User: The target is a dimethyl sulfoxide reductase transcriptional activator from Haloferax volcanii. Where does this 73-residue minibinder sit on it?

Target: MADSTSGVAEAKADTLREQHLQLLLEIEPAKRCSCPLAGPDSAVEDVHTQLDGDVCHAEVTVGDGDASKVVHATTSVGDDCLCRAFAEFECVPRIRRADGECIVVETYLSDRAVITDLVERLDELTERVCLRRLTSDGRGDSTESKTATIDLSSLTAKQREAALIAVHHGYYETPRRTELATLAEALGISKSALSQRLNAVEAKLATAVFDSE

Starting binder: PTRKEKIAAFAEELRKVFRMFSPYENKENKNLVIYLMTDLLTVRARKVGLPVSEEHYKKIREIAKWLMDLILN

Modelled complex:
């Protein structure tokens, strides 16, 4: 039964694990990132990368339809490499789109705690990481945890309205100062008043957790 | 830092985590993403020096639920 020179050793090295969580991330790379995807001249799709030590090989499909072609890029990478970060957590990044400002990456995992670690690592390495989608084949659903009681009544109606409008108008997504001014105009208040309301929401939520008031 | 300063730092981390989830678009698996946000906020609280008890964790989850309701509403 224990033939160590056959598939048993290969099977342990190539262990098959079901990856039931699908994660879609949006990443803005660091300005000084040496990754080939950090600054392409045009939007690209179907990117495959392979690390060989400190060398990254990338195959990039450019163009569309019958005019598309595959380009090979080779570059030296350091500790700020996104693909190395995914590999640290045994995640395979599938790069769905890159346009020089944003990289959309899909990956599969089996454990929510790994997602937490991956996202924290990516936040250290990049200008921005956002979660676009998290899908499960049913593993995280419907076993509803009992709700803890937290008193959100300390939030005023104006503070709740500001939070809701900020979310719905994309305040958190693109040009922040222009977005803040636009929201303030919509609410009929100054930019500074809107900023104070949003800061108060954040402060009241943090206090509600840790100050028991 | 004082406890008051740690709580203010956590408020900033809460904003940062909220921004990470603002483009989230999928209503399926809502409980899963609420737990993920809760876990991220818990890590951030510990990083600014705030221990997270079981009671604190439950309160963070209620905040995560409220924030995800805003995002997905």

Expert: Its first and third helices meet the target's helical surface around Leu205 and Phe210. Its second helix faces target Arg112 to Asp123, and a loop follows the target strand around Leu131. Structures and binding changes alike come from a computational model, not from measurement.

User: What do p.Ile60Val and p.Glu62Leu do to the binder?

Expert: Binder Ile60 touches target Val209, and Glu62 lies against target Thr147, Ala148 and Ile150. The pair is computed to be unfavorable, so the start remains the working design. Valine keeps its partner, while leucine shifts from target Thr147 to Thr149. Lost bulk at 60 or lost polarity at 62 could be responsible.

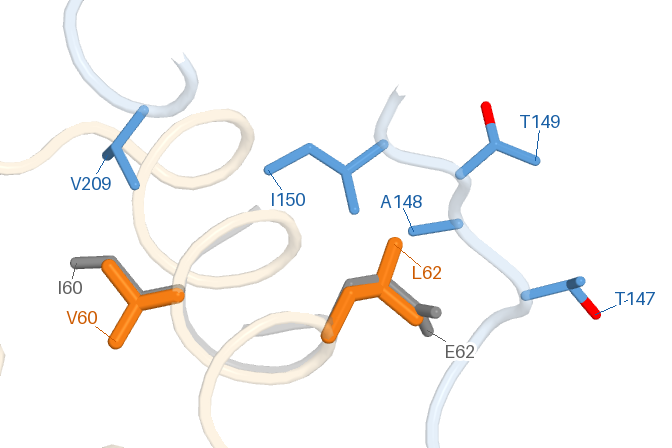
Substitutions p.Ile60Val and p.Glu62Leu, with old side chains gray, new ones orange, and target residues including Ile150 and Val209 blue. The close-ups each come from a single predicted structure, whose polar contacts are dashed; the text follows the consensus of the predictions, so the two can differ.

User: What about p.Arg3Tyr, p.Leu36Tyr and p.Leu70His?

Expert: Binder Arg3 hydrogen-bonds to the target's Phe210 backbone, Leu36 contacts target Arg112, Ile115 and Leu134, and Leu70 meets target Leu164 and His168. This candidate is expected to hurt greatly and is dropped. It cannot be placed reliably on the target, so its contacts are unknown. Disrupted packing at the two leucine sites is only one possibility.

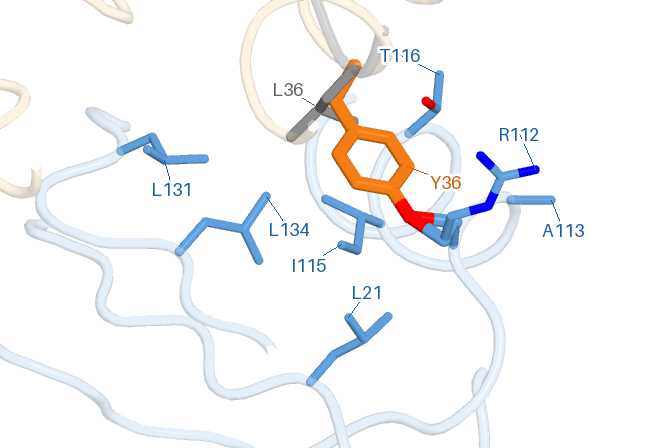
Substitution p.Leu36Tyr with target Arg112, Ile115 and Leu134.

User: And p.Leu14Ile with p.Arg19Glu?

Expert: Binder Leu14 touches target Leu205, while Arg19 rests on target Tyr172 near the positive Arg176. The predicted effect is neutral, and neither is kept. Isoleucine adds target Ala206, and glutamate removes the like-charge pairing, which suggests that repulsion costs little.

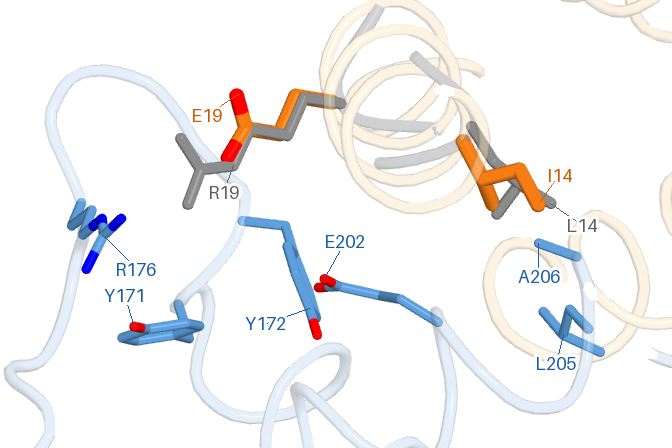
Substitutions p.Leu14Ile and p.Arg19Glu with target Tyr172, Arg176, Leu205 and Ala206.

User: How do p.Leu36Gln and p.Lys59Leu fare?

Expert: Binder Leu36 sits among target Arg112, Ile115 and Leu134, and Lys59 spans target Ile150 and Val209. They are expected neither to help nor to hurt, so the working design stands. Glutamine hydrogen-bonds to target Arg112 and Thr116, perhaps offsetting its lower hydrophobicity, and leucine keeps both of lysine's partners.

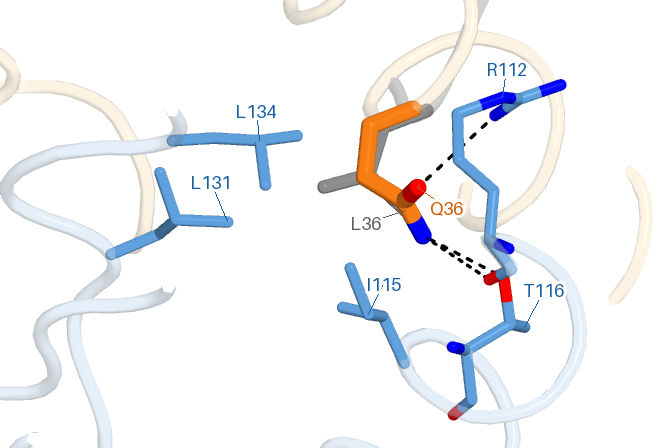
Substitution p.Leu36Gln with target Arg112, Ile115 and Thr116.

User: What happens with p.Asn26Asp, p.Lys58Arg and p.Trp66Phe?

Expert: Binder Asn26 touches target Arg133 and hydrogen-bonds to Thr135. Binder Lys58 meets target Ala148, and Trp66 nestles against target Leu152, Leu155, Val201 and Leu205. The combination is computed to be favorable and becomes the working design. Aspartate only grazes its neighbors, arginine reaches target Lys146 despite their like charges, and phenylalanine keeps the three leucines. These contacts neither explain the gain nor single out a substitution.

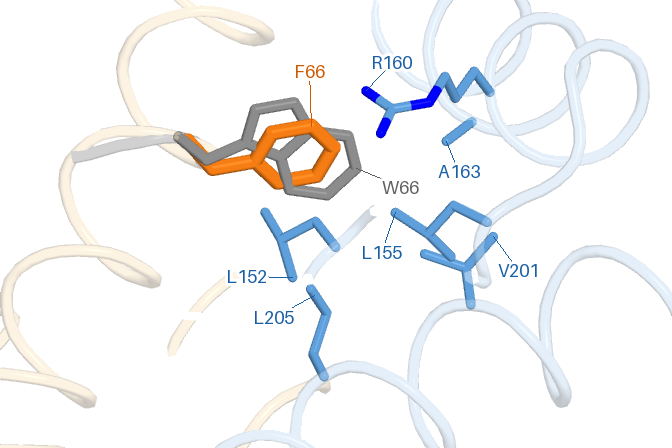
Substitution p.Trp66Phe with target Leu152, Leu155, Val201 and Leu205.

User: What if p.Asn29Gln accompanies the reversal p.Phe66Trp?

Expert: Binder Asn29 lies on target Leu134 and Thr135, and Phe66 on those three target leucines. Predicted binding is essentially unchanged, so neither carries forward. Glutamine hydrogen-bonds to the target's Ser136 backbone, and tryptophan regains target Val201. The hydrophobic patch seems to accept either ring.

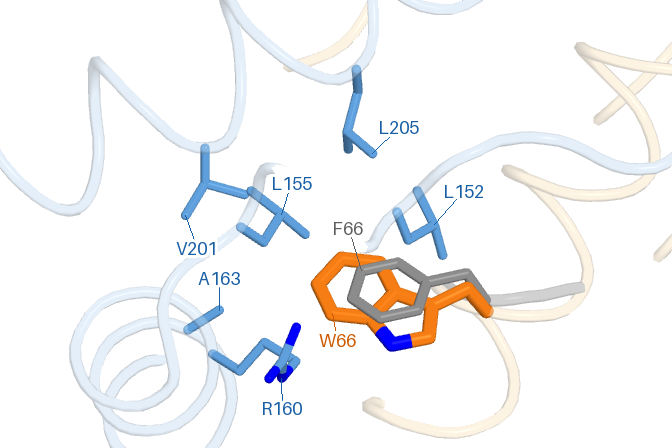
Substitution p.Phe66Trp with target Leu152, Leu155, Val201 and Leu205.

User: And p.Asn29Gln with p.Leu32Glu and p.Ile60Leu?

Expert: Binder Asn29 and Leu32 both touch target Leu134 and Thr135, with Leu32 also reaching target Leu21. Binder Ile60 meets target Val209. The set is computed to be neutral and is left aside. Glutamine again bonds to target Ser136, and leucine keeps Val209. Glutamate loses target Leu21 but forms a salt bridge with Arg112, possibly an even trade.

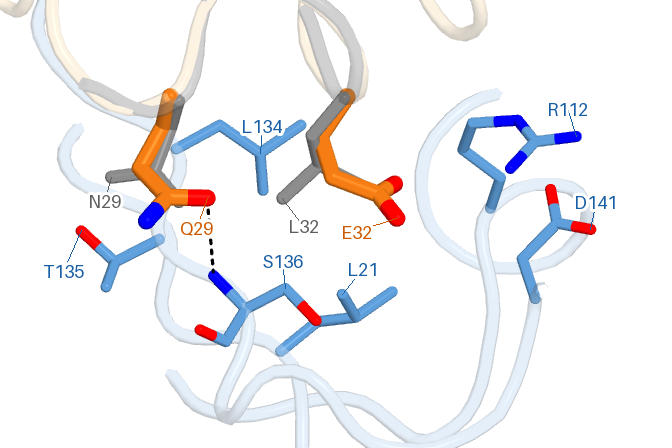
Substitutions p.Leu32Glu and p.Asn29Gln with target Arg112, Leu134 and Ser136.

User: What comes of p.Lys59Val and p.Asn73His?

Expert: Binder Lys59 contacts target Ile150 and Val209, while Asn73 hardly reaches target His168. The predicted effect is negative, and both are discarded. Histidine gains a hydrogen bond to His168, but valine loses Ile150. Since leucine at 59 retains that contact, valine may be too short, although the histidine could also be at fault.

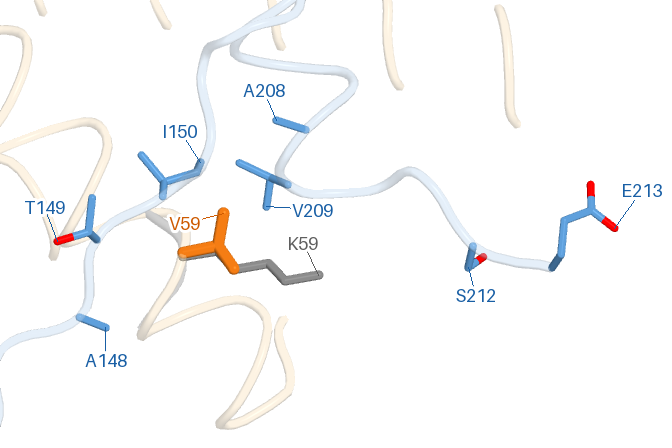
Substitution p.Lys59Val with target Ile150 and Val209.

User: How about p.Phe18Leu, p.Met20Leu and p.Leu32Trp?

Expert: Binder Phe18 covers target Val167 and Tyr172. Binder Met20 touches target Val119 and Asp123 and pairs backbones with Leu131, while binder Leu32 meets target Leu21, Leu134 and Thr135. The predicted effect is negligible, leaving the working design in place. Leucine at 18 loses Val167, leucine at 20 preserves the backbone bond, and tryptophan spreads to target Arg112, Ser136 and Asp141. Gains and losses may cancel.

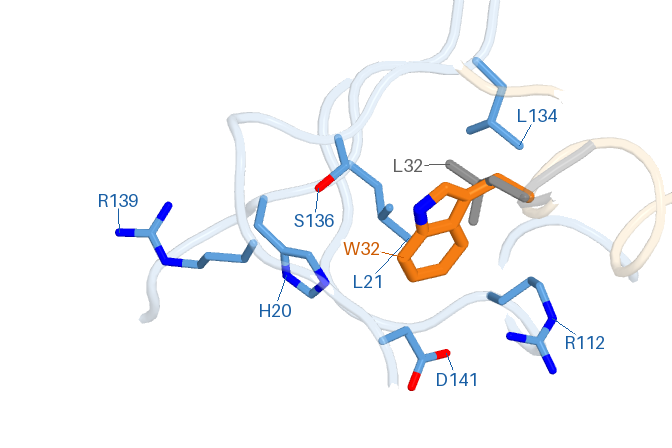
Substitution p.Leu32Trp with target Leu21, Arg112, Leu134 and Asp141.

User: What does p.Leu14Ile do alone?

Expert: Binder Leu14 rests against target Leu205. The swap is computed to be neutral and is not retained. Isoleucine also touches target Ala206, but these equally sized hydrophobic side chains probably fill the space similarly.

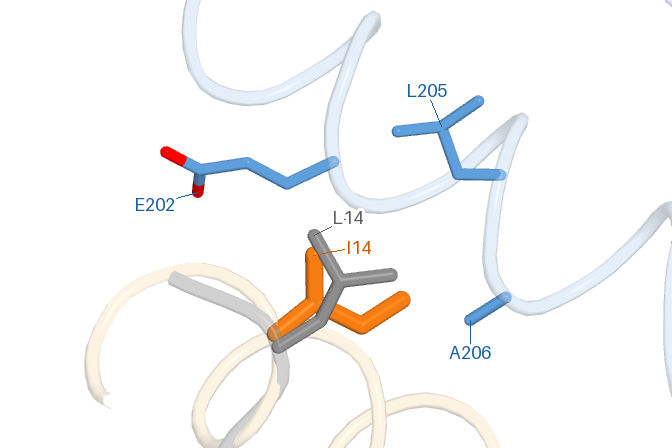
Substitution p.Leu14Ile with target Glu202, Leu205 and Ala206.

User: And p.Arg19Glu alone?

Expert: Binder Arg19 now touches target Tyr172 and hydrogen-bonds to Thr174, close to Arg176. Reversing its charge is expected to make little difference, so arginine stays. Glutamate keeps only Tyr172, and relief from repulsion may balance the lost bond.

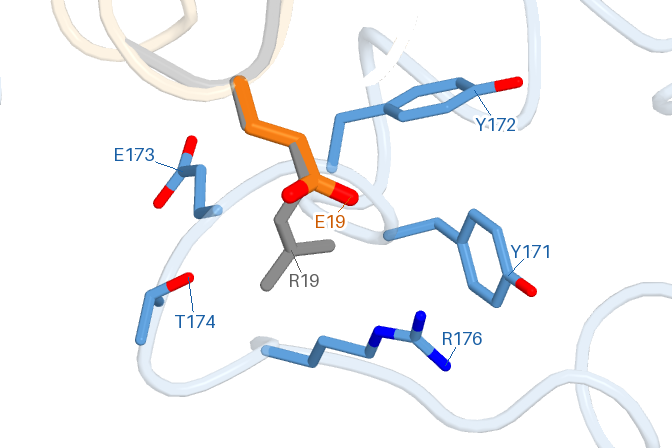
Substitution p.Arg19Glu with target Tyr172, Thr174 and Arg176.

User: How does p.Glu62Asn compare?

Expert: In the working design, binder Glu62 contacts target Ile150. The candidate is computed to be neither favorable nor unfavorable and is passed over. Asparagine adds a hydrogen bond to the Ile150 backbone, which may merely replace one with water.

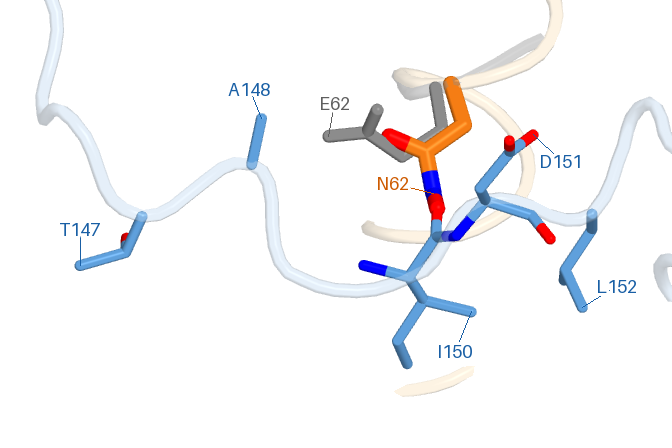
Substitution p.Glu62Asn with target Ala148 and Ile150.

User: What about p.Asn29Gln by itself?

Expert: Binder Asn29 touches target Leu134 and Thr135. The predicted effect is neutral, so asparagine remains. Glutamine exchanges Leu134 for target Ser136, bonding to its backbone. The similar result with tryptophan at binder position 66 suggests that ring choice matters little there.

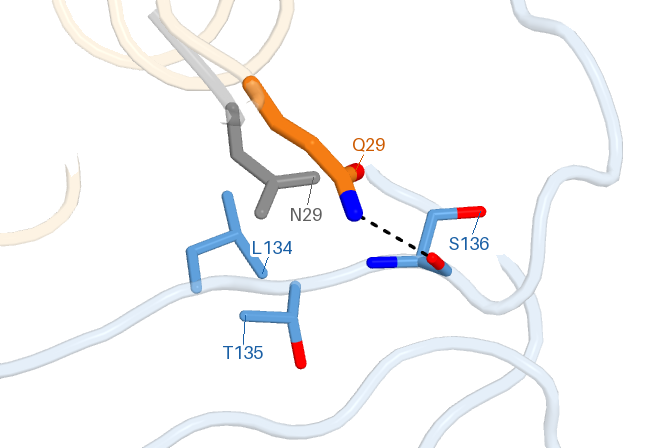
Substitution p.Asn29Gln with target Leu134, Thr135 and Ser136.

User: And p.Leu14Phe, p.Met20Leu and p.Asp39Gln together?

Expert: Binder Leu14 meets target Leu205, Met20 meets target Val119, Asp123 and Leu131, and Asp39 skims target Thr116. This candidate is computed to be strongly unfavorable and is rejected. Phenylalanine adds target Ala206, leucine shifts toward target Val129 and Cys130, and glutamine settles against Thr116. Because p.Met20Leu also appears in a neutral candidate, crowding at 14 or lost charge at 39 seems likelier, though neither is isolated.

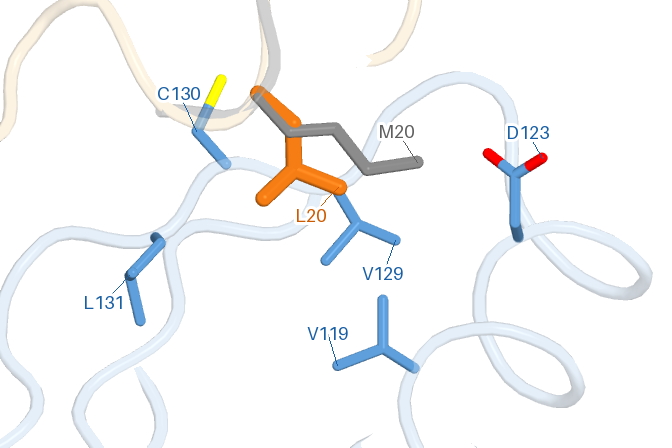
Substitution p.Met20Leu with target Val119, Val129, Cys130 and Leu131.

User: What do p.Ser22Ala and p.Asp26Gln do?

Expert: Binder Ser22 touches target Tyr172 and hydrogen-bonds to its backbone, while Asp26 only brushes target Arg133 and Thr135. The pair is expected to help slightly and enters the working design. Alanine still touches Tyr172 without the bond, and glutamine makes only faint contact with target Arg132 and Arg133. The contacts offer no clear reason, though alanine's preference for helices might contribute.

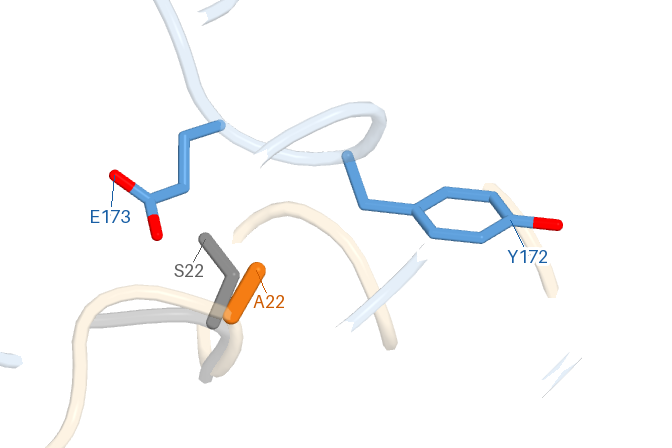
Substitution p.Ser22Ala with target Tyr172 and Glu173.

User: How does p.Glu62Thr fare?

Expert: Binder Glu62 leans on target Ile150. No appreciable change is predicted, and glutamate stays. Threonine keeps that contact and hydrogen-bonds to the target's Ala148 backbone, suggesting that several polar side chains serve equally here.

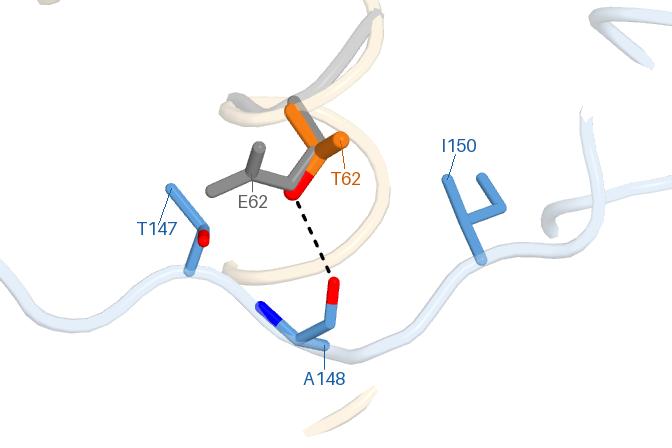
Substitution p.Glu62Thr with target Thr147, Ala148 and Ile150.

User: And p.Asn29Gln on this working design?

Expert: Here binder Asn29 touches only target Thr135. The predicted effect is slightly positive, and the substitution is kept. The longer glutamine reaches target Ser136 and bonds to its backbone, while binder Glu25 gains a backbone hydrogen bond and a salt bridge with target Arg132. Given its neutral showing earlier, the benefit may depend on the neighboring changes at 22 and 26.

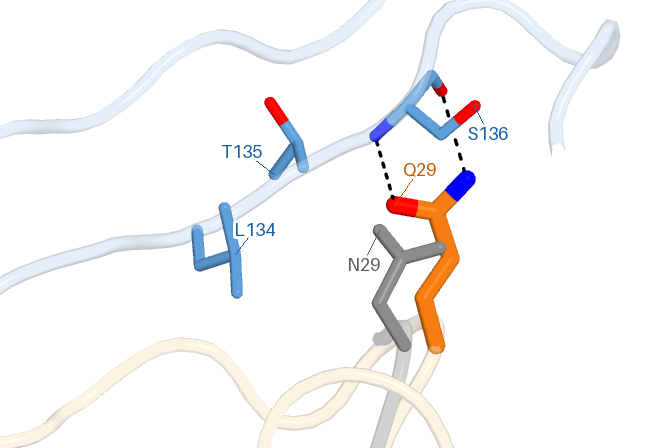
Substitution p.Asn29Gln with target Leu134, Thr135 and Ser136.

User: Which design ranks highest overall?

Expert: This working design does, with predicted binding far better than the start's. Relative to the start, it carries p.Ser22Ala, p.Asn26Gln, p.Asn29Gln, p.Lys58Arg and p.Trp66Phe.

Final binder: PTRKEKIAAFAEELRKVFRMFAPYEQKEQKNLVIYLMTDLLTVRARKVGLPVSEEHYRKIREIAKFLMDLILN

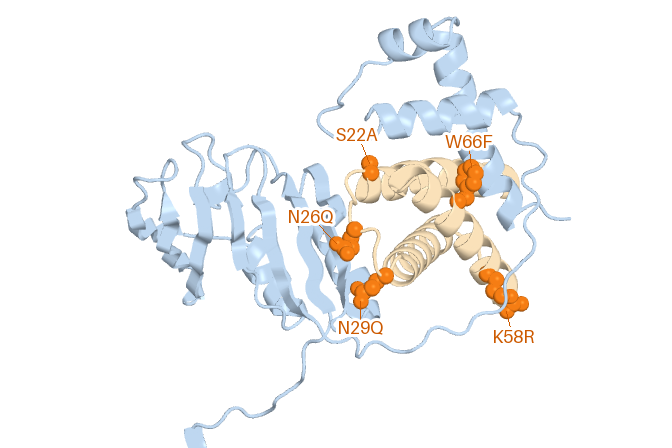
The whole final complex, with the target pale blue, the binder pale orange, and side chains that differ from the start as orange spheres.

User: What does this target want from a binder?

Expert: The predictions favor a hydrophobic face, built from binder Ile7, Phe10, Leu14, Ile60 and Ile63, over target Leu205, Ala206, Val209 and Phe210. Position 14 accepts leucine or isoleucine, 66 takes phenylalanine or tryptophan, and 59 seems to need enough length to reach target Ile150.

Along the target strand, the favored design makes backbone hydrogen bonds through binder Met20 and Glu25, and Gln29 offers a small predicted gain alongside Ala22 and Gln26. Its second helix combines packing by Leu36 and Leu40 with complementary charges: binder Asp39 faces target Arg112, and binder Arg44 and Lys47 face target Glu120. Many of these positions are never varied, so their importance is inferred from contacts.

Binder positions 19 and 32 look permissive, and 62 accepts several polar residues, but an added hydrogen bond often brings no predicted gain. The combinations most worth avoiding are tyrosines at 3 and 36 with histidine at 70, and phenylalanine at 14 with leucine at 20 and glutamine at 39. The predictions also disfavor valine at 60 with leucine at 62, and valine at 59 with histidine at 73.